A nanobody against the sulfur carrier protein ThiS

The target was the sulfur carrier protein ThiS from Clostridia.

Target sequence: MEIILNGEKEVLSEEKTVLQLLAGLELNPEVVTININGNVVPKGEYAAIKLTNGDEVDVLMFMGGGY

Starting nanobody, numbered sequentially along the chain: QVQLQESGGGLVQAGGSLRLSCAASERISSFLLMGWFRQGPGKEREFAAAIKISDGIAYYADSVKGRFTISRDNDKNTVYLQMNSLKPDDTAVYYCAASRGGIMDSGNENSPDLYWGQGTQVTVSS

This is the structural model for those sequences.
Amino acid sequence: MEIILNGEKEVLSEEKTVLQLLAGLELNPEVVTININGNVVPKGEYAAIKLTNGDEVDVLMFMGGGY
Amino acid sequence: QVQLQESGGGLVQAGGSLRLSCAASERISSFLLMGWFRQGPGKEREFAAAIKISDGIAYYADSVKGRFTISRDNDKNTVYLQMNSLKPDDTAVYYCAASRGGIMDSGNENSPDLYWGQGTQVTVSS
């Protein structure tokens, strides 16, 4: 399956939840902001939301002296 | 080579408003994110606001939510920060930032997809 990850095509070898995507990217779920198709995903939903073919997924981080 | 030019800084009374502008040397549609960081006296540079260029969705630090509004004008290659209800604690140098990726990290100056302006001073008097 294929998604648009941060504006670039990404091929996924298998179905993944948001949490599984983050684990594969080695990103801490507590410090990212996730947007799928224009909707911000609450952190409590990461394990339950499955990515579908053609999803536009933004994995964002805003880091400075605080967050 | 990406160049970001901030303007609109200055001195303002507490409770007042300012509007910052950041003009890019290339079309802003080439970036995933543009935004603003700020550095107050004796403080580390901190995130204030960002906007996803393609759809206009905005993200804010808790300290500025409800008072600051970020927007973009793709035709003018410019991002704006409207700052209302300013407090002395908002006094800082405000830096425009642009990123082709999803990470805006002021602590990593070597980020290859992250670009910074020179900064504009905002001073809020009590």

Nothing here was measured experimentally; the structures and the effects on binding are all computational predictions.

The first mutant carried D105->L and S106->R in the binder's CDR3, and predicted binding was diminished. Leucine lay against target M63 as the aspartate had. Arginine made a hydrogen bond to the backbone of target G66, but the backbone-to-backbone bond between position 106 and target M63 was gone. That loss may have been the cost, though the two changes could not be separated. The starting design remained the parent sequence.

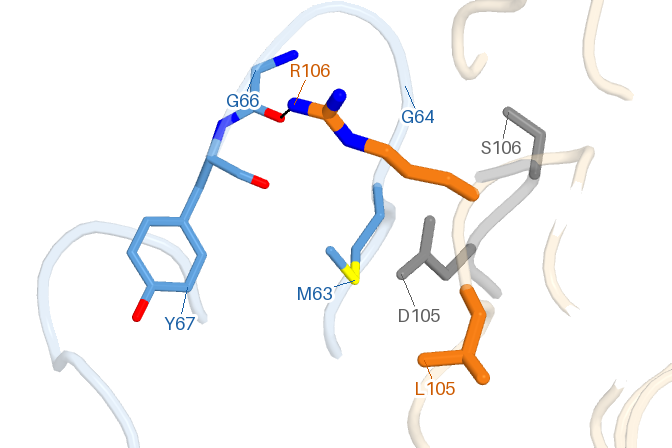
D105->L and S106->R near target M63, G64, G66 and Y67, with old side chains in gray, new ones in orange and target residues in blue. Dashes in these pictures mark polar contacts in a single prediction; the text counts only contacts that most of the models share.

For L32->Y in CDR1, the model indicated improved binding. Tyrosine kept the leucine's contact with target N6 and added a hydrogen bond to target D58, whose carboxylate is a natural partner for a hydroxyl on a long, rigid side chain. Farther off, binder G107 gained a backbone bond to target G65. This mutant became the parent sequence.

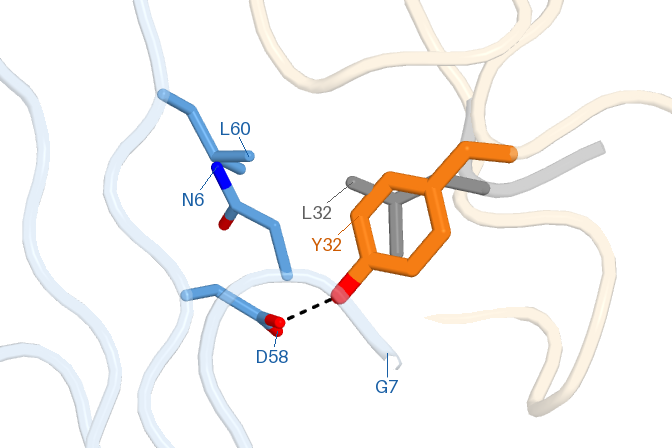
L32->Y with target N6, G7, D58 and L60.

Bearing A50->I and Y59->V in CDR2, the binder was predicted to bind far less strongly. Isoleucine still touched target F62. The tyrosine had covered target T33, L60 and F62 and hydrogen-bonded to N35, whereas valine reached only T33 and F62. Binder M104 also lost target F62, and binder G107 its bond to target G65. Either the shorter residue at 59 or the bulkier one at 50 could have been responsible, and neither was kept.

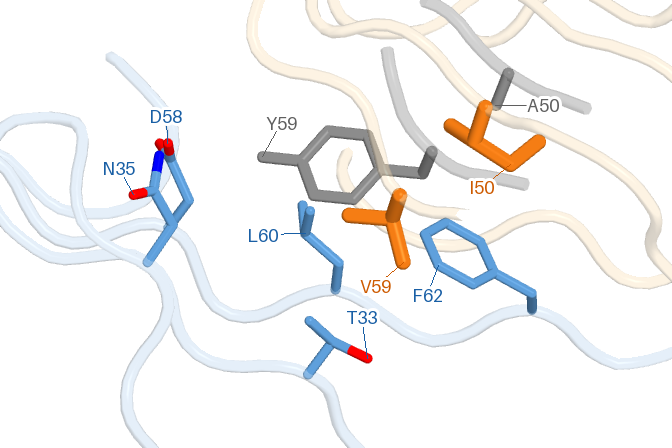
A50->I and Y59->V beside target T33, N35, D58, L60 and F62.

With M104->L in CDR3, computed binding was essentially unaffected. Like methionine, leucine rested against target F62 and made backbone bonds to target M61 and M63. Those bonds need no particular side chain, and a similarly sized hydrophobe seemed to serve F62 equally well. A new hydrogen bond from binder Y32 to the backbone of target G7 brought no evident gain, and methionine stayed.

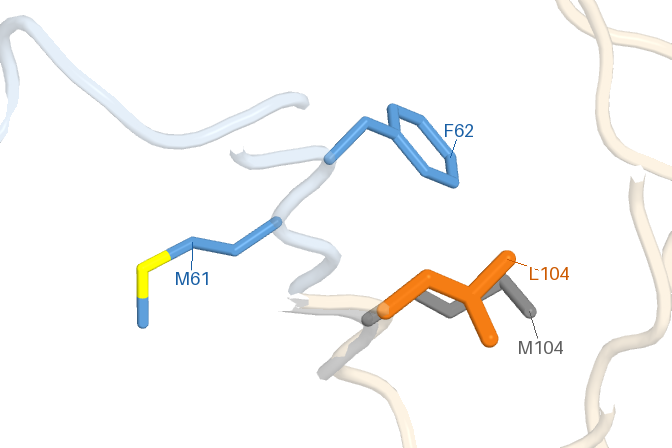
M104->L next to target M61 and F62.

The prediction for S106->V in CDR3 was impaired binding. In the parent sequence, the serine made a backbone bond to target M63 and a further hydrogen bond to the backbone of target G65. Valine kept the first but merely lay against target G64 and G65. Binder G107 lost its bond to G65 too, although binder Y32 picked up target L60. Glycines offer mainly backbone polar groups, which probably suited a small hydroxyl better than a branched hydrocarbon. Serine was retained.

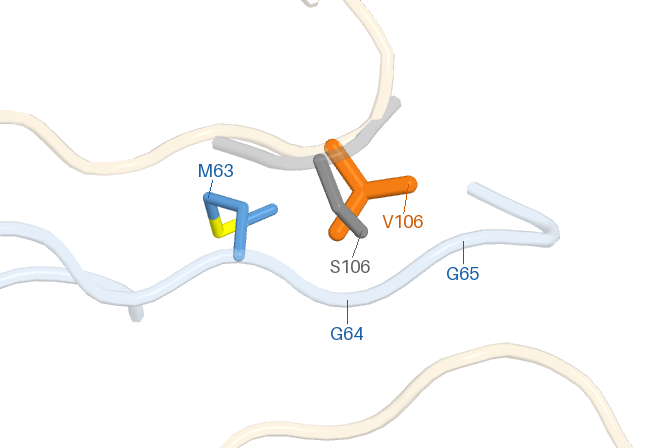
S106->V with target M63, G64 and G65.

Carrying I57->V in CDR2 together with M104->L, the binder was expected to bind with about unchanged strength. Valine gave up the isoleucine's contact with target G38 and only grazed target N35. Leucine again preserved the contacts at 104, and binder Y32 again reached the backbone of target G7. Since M104->L alone had been neutral, the isoleucine's contact was probably worth little. The parent sequence stood.

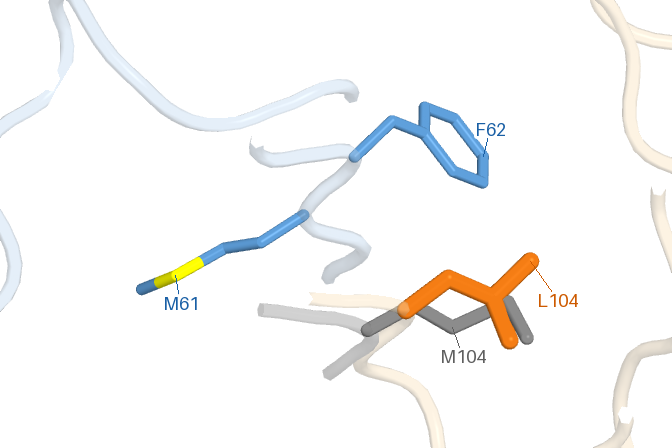
M104->L, one of this mutant's two changes, beside target M61 and F62.

In the presence of Y32->D, modelled binding was greatly diminished. The tyrosine's contact with target N6 and its hydrogen bond to target D58 both vanished, and aspartate found no lasting partner. It was probably too short to fill the space, and it brought a negative charge toward an acidic part of the target. The change was dropped.

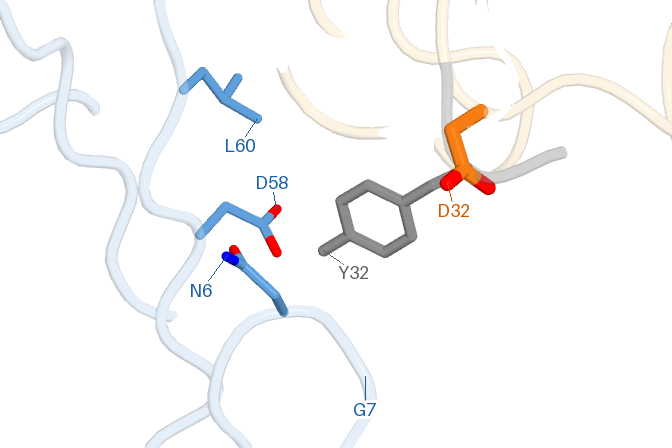
Y32->D near target N6, G7, D58 and L60.

For G102->S in CDR3, the model gave essentially unaltered binding. Serine kept the glycine's backbone bond to target M61, and added a hydrogen bond to target N6 and a contact with target L60. There was apparently room for a small side chain, but the extra contacts did not translate into an advantage, and glycine remained.

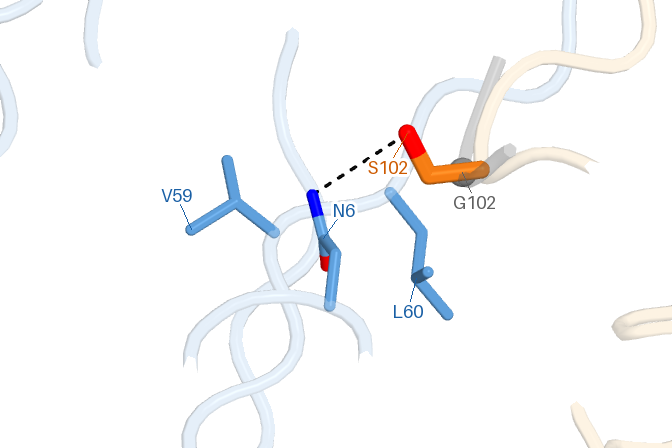
G102->S with target N6, V59 and L60.

With the Y32->K substitution, the binder was predicted to bind less strongly. Lysine replaced the hydrogen bond to target D58 with a salt bridge, but lost the contact with target N6. The penalty was milder than with aspartate, as one would expect beside a carboxylate. Still, a complementary charge seemed a poor exchange for a ring that engaged both target residues, and tyrosine stayed.

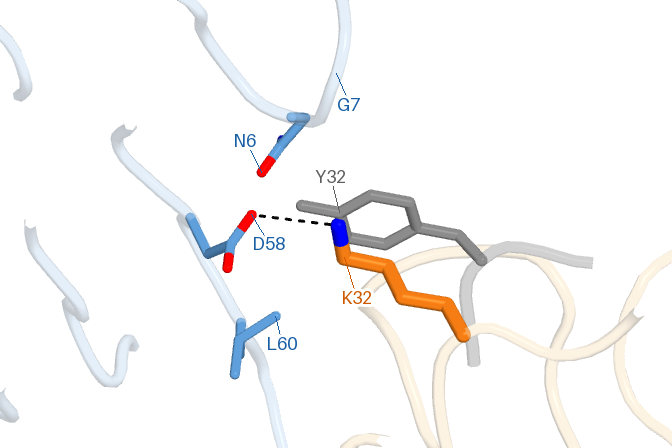
Y32->K facing target N6, G7, D58 and L60.

When Y59->S was introduced in CDR2, computed binding was diminished. Serine touched only target F62, giving up target T33 and L60 and the hydrogen bond to N35. It still had a hydroxyl, but presumably could not carry it far enough without the ring. The change was not kept.

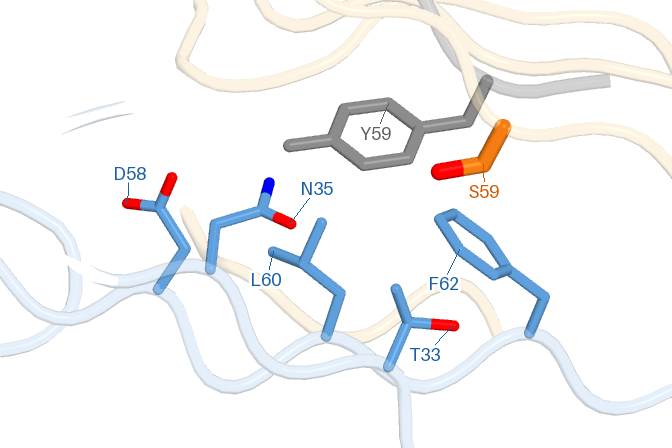
Y59->S alongside target T33, N35, D58, L60 and F62.

The model's result for G102->L was impaired binding. Leucine retained the backbone bond to target M61 and settled against target N6 and L60. However, binder Y32 lost its contact with N6, and binder K52 no longer lay against target D58. Where serine had been tolerated, the larger side chain appeared to crowd its neighbors out of useful positions. Glycine again remained.

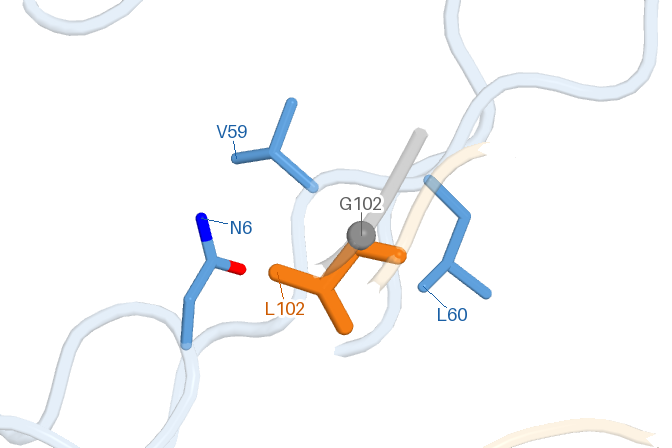
G102->L beside target N6, V59 and L60.

Bearing Y59->G, the binder was expected to bind much less strongly, and the model could not place it on the target with any certainty. No new contacts could therefore be interpreted. Removing the side chain took away what had covered target T33, L60 and F62 and bonded to N35, suggesting that this tyrosine helped anchor the whole complex. The mutant was discarded.

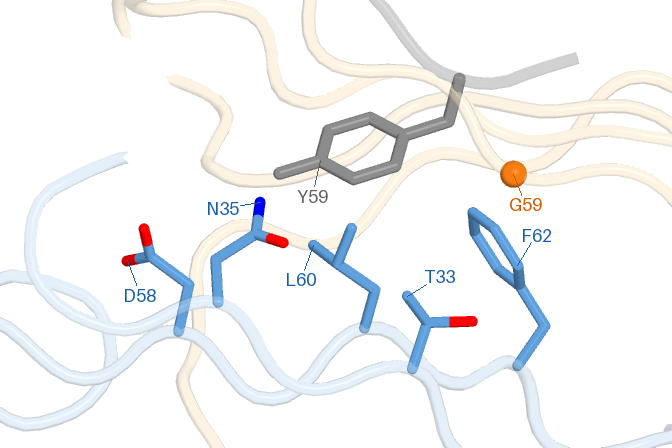
Y59->G with target T33, N35, D58, L60 and F62.

In the presence of L33->R in CDR1, predicted binding fell sharply, and again no reliable binding arrangement emerged. In the parent sequence, the leucine sat against target L60. A long, charged side chain was probably hard to accommodate on that hydrophobic surface, even with target D58 nearby. Leucine was retained.

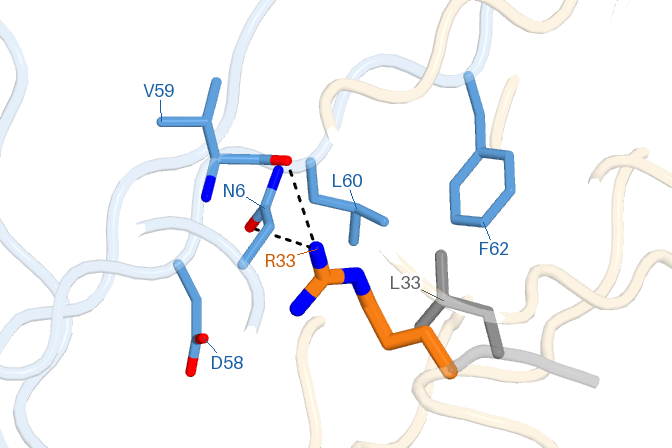
L33->R near target N6, D58, V59, L60 and F62.

For K52->I in CDR2, the calculation indicated impaired binding. The lysine had both lain against target D58 and formed a salt bridge with it. Isoleucine kept the contact but could not pair with the charge, and a new contact between binder Y32 and target L60 did not compensate. The positive charge seemed to be what mattered, so lysine stayed.

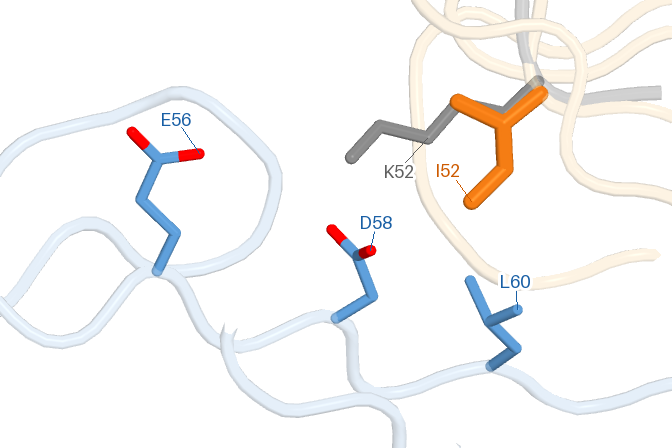
K52->I with target E56, D58 and L60.

Carrying G102->P and E109->T in CDR3, the binder was predicted to bind more strongly. Proline kept the backbone bond to target M61 and added a contact with target N6, while neither residue at 109 touched the target consistently. Binder R45, in the framework, and binder S106 both gained contacts with target Y67. The compact proline may have steadied the loop without the crowding seen with leucine, but losing the charge at 109 could also have helped, and neither change was tested alone. Both were carried into the new parent sequence.

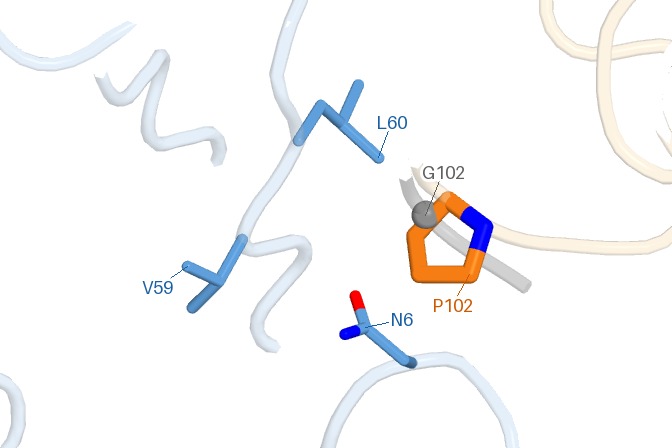
G102->P, one change of the pair, beside target N6, V59 and L60.

With D105->Y and S106->F in CDR3, modelled binding was greatly diminished. Tyrosine still lay against target M63. Phenylalanine kept the backbone bond to M63 and the contact with target G64, but lost the serine's hydrogen bond to target G65 and its contact with Y67. Binder Q39 and R45 also let go of target Y67, and binder G107 of target G65, while binder F37 gained target M63 and G64. The added bulk probably dislodged the target's tail. That fitted the result for valine at 106, though a share for position 105 could not be excluded. Neither change was kept.

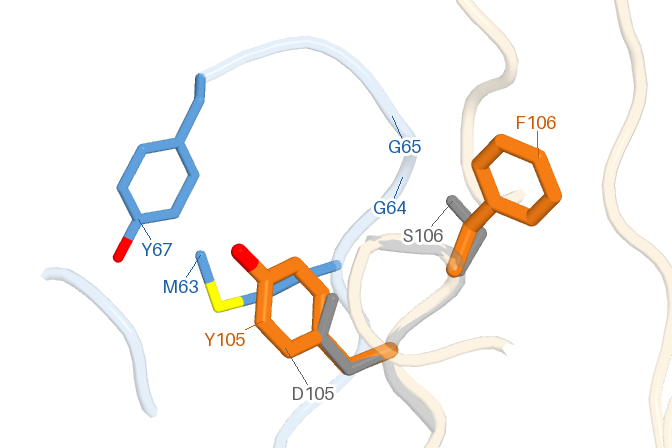
D105->Y and S106->F with target M63, G64, G65 and Y67.

The prediction for I57->Y in CDR2 was improved binding. Tyrosine kept the contact with target G38 and extended to target V40, and binder D55 no longer sat close to the like-charged target D58. Shortening this residue had made little apparent difference, so the gain plausibly came from the ring's longer reach, perhaps helped by the eased repulsion. This mutant became the parent sequence.

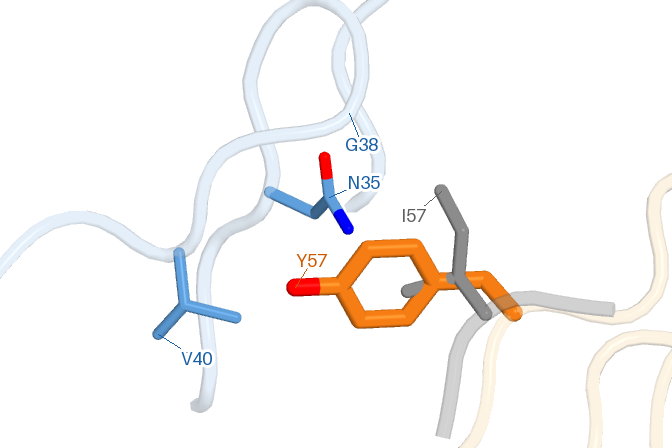
I57->Y beside target N35, G38 and V40.

Bearing Y59->L, the binder was expected to bind far less strongly. Leucine still touched target T33, L60 and F62, but lost target V40 and the hydrogen bond to N35. Although binder Y57 now touched N35, binder L33 lost target L60, and binder R45 and S106 lost target Y67. Hydrophobicity alone seemed unable to replace the ring and hydroxyl. The contacts did not readily explain why leucine cost more than serine had in an earlier parent sequence. Tyrosine stayed.

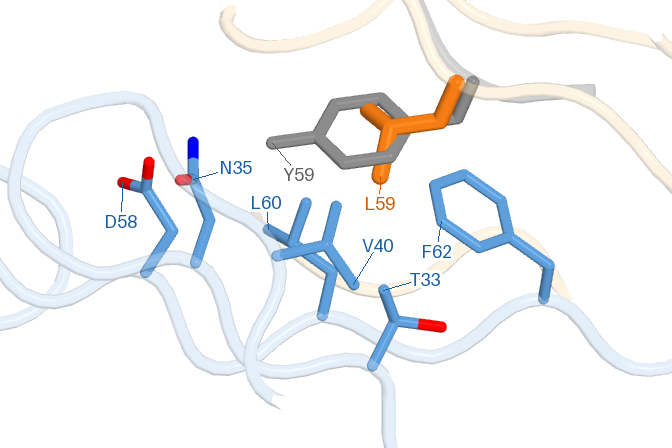
Y59->L with target T33, N35, V40, D58, L60 and F62.

The best design overall combined L32->Y, I57->Y, G102->P and E109->T. Its predicted binding was far better than that of the starting nanobody, and its interface was modelled with confidence.

Final sequence: QVQLQESGGGLVQAGGSLRLSCAASERISSFYLMGWFRQGPGKEREFAAAIKISDGYAYYADSVKGRFTISRDNDKNTVYLQMNSLKPDDTAVYYCAASRGPIMDSGNTNSPDLYWGQGTQVTVSS

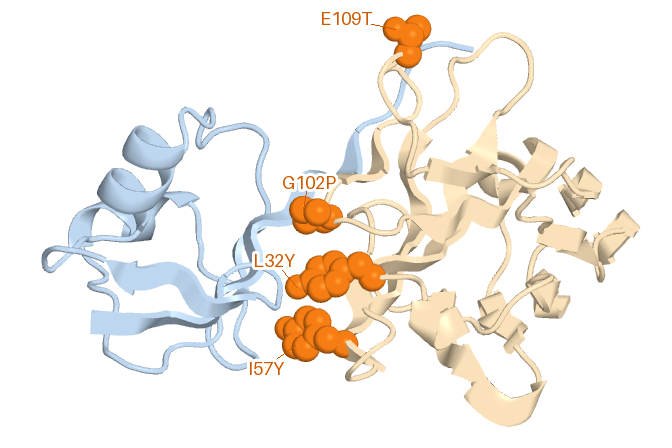
The final complex, with the target in pale blue, the binder in pale orange and the side chains that differ from the start as orange spheres.

Taken together, the predictions favored a binder that covered target L60 and F62 with hydrophobic side chains and met the surrounding polar groups. Binder Y59 did both, reaching target N35 with a hydrogen bond, and every mutant that replaced it fared worse. Binder L33 lay on the same patch and did not tolerate arginine, while binder F47, A50 and M104 surrounded F62, with leucine an acceptable alternative at 104. At the margins, the predictions favored tyrosine at binder 32, spanning target N6 and D58, lysine at 52, pairing with target D58 and E56, and tyrosine at 57, over target G38 and V40.

In CDR3, they favored preserving the backbone bonds from binder 102, 104, 106 and 107 to target M61, M63 and G65. That went with a compact residue at 102, where proline accompanied by T109 did best, and serine at 106 against the target's glycine-rich tail, whose final Y67 was held by framework Q39 and R45. The changes to avoid, by these predictions, were an acid at 32, a charge at 33, loss of the charge at 52, loss of the tyrosine at 59, and bulky or greasy side chains at 102 or 106, which could add contacts of their own while costing those of their neighbors.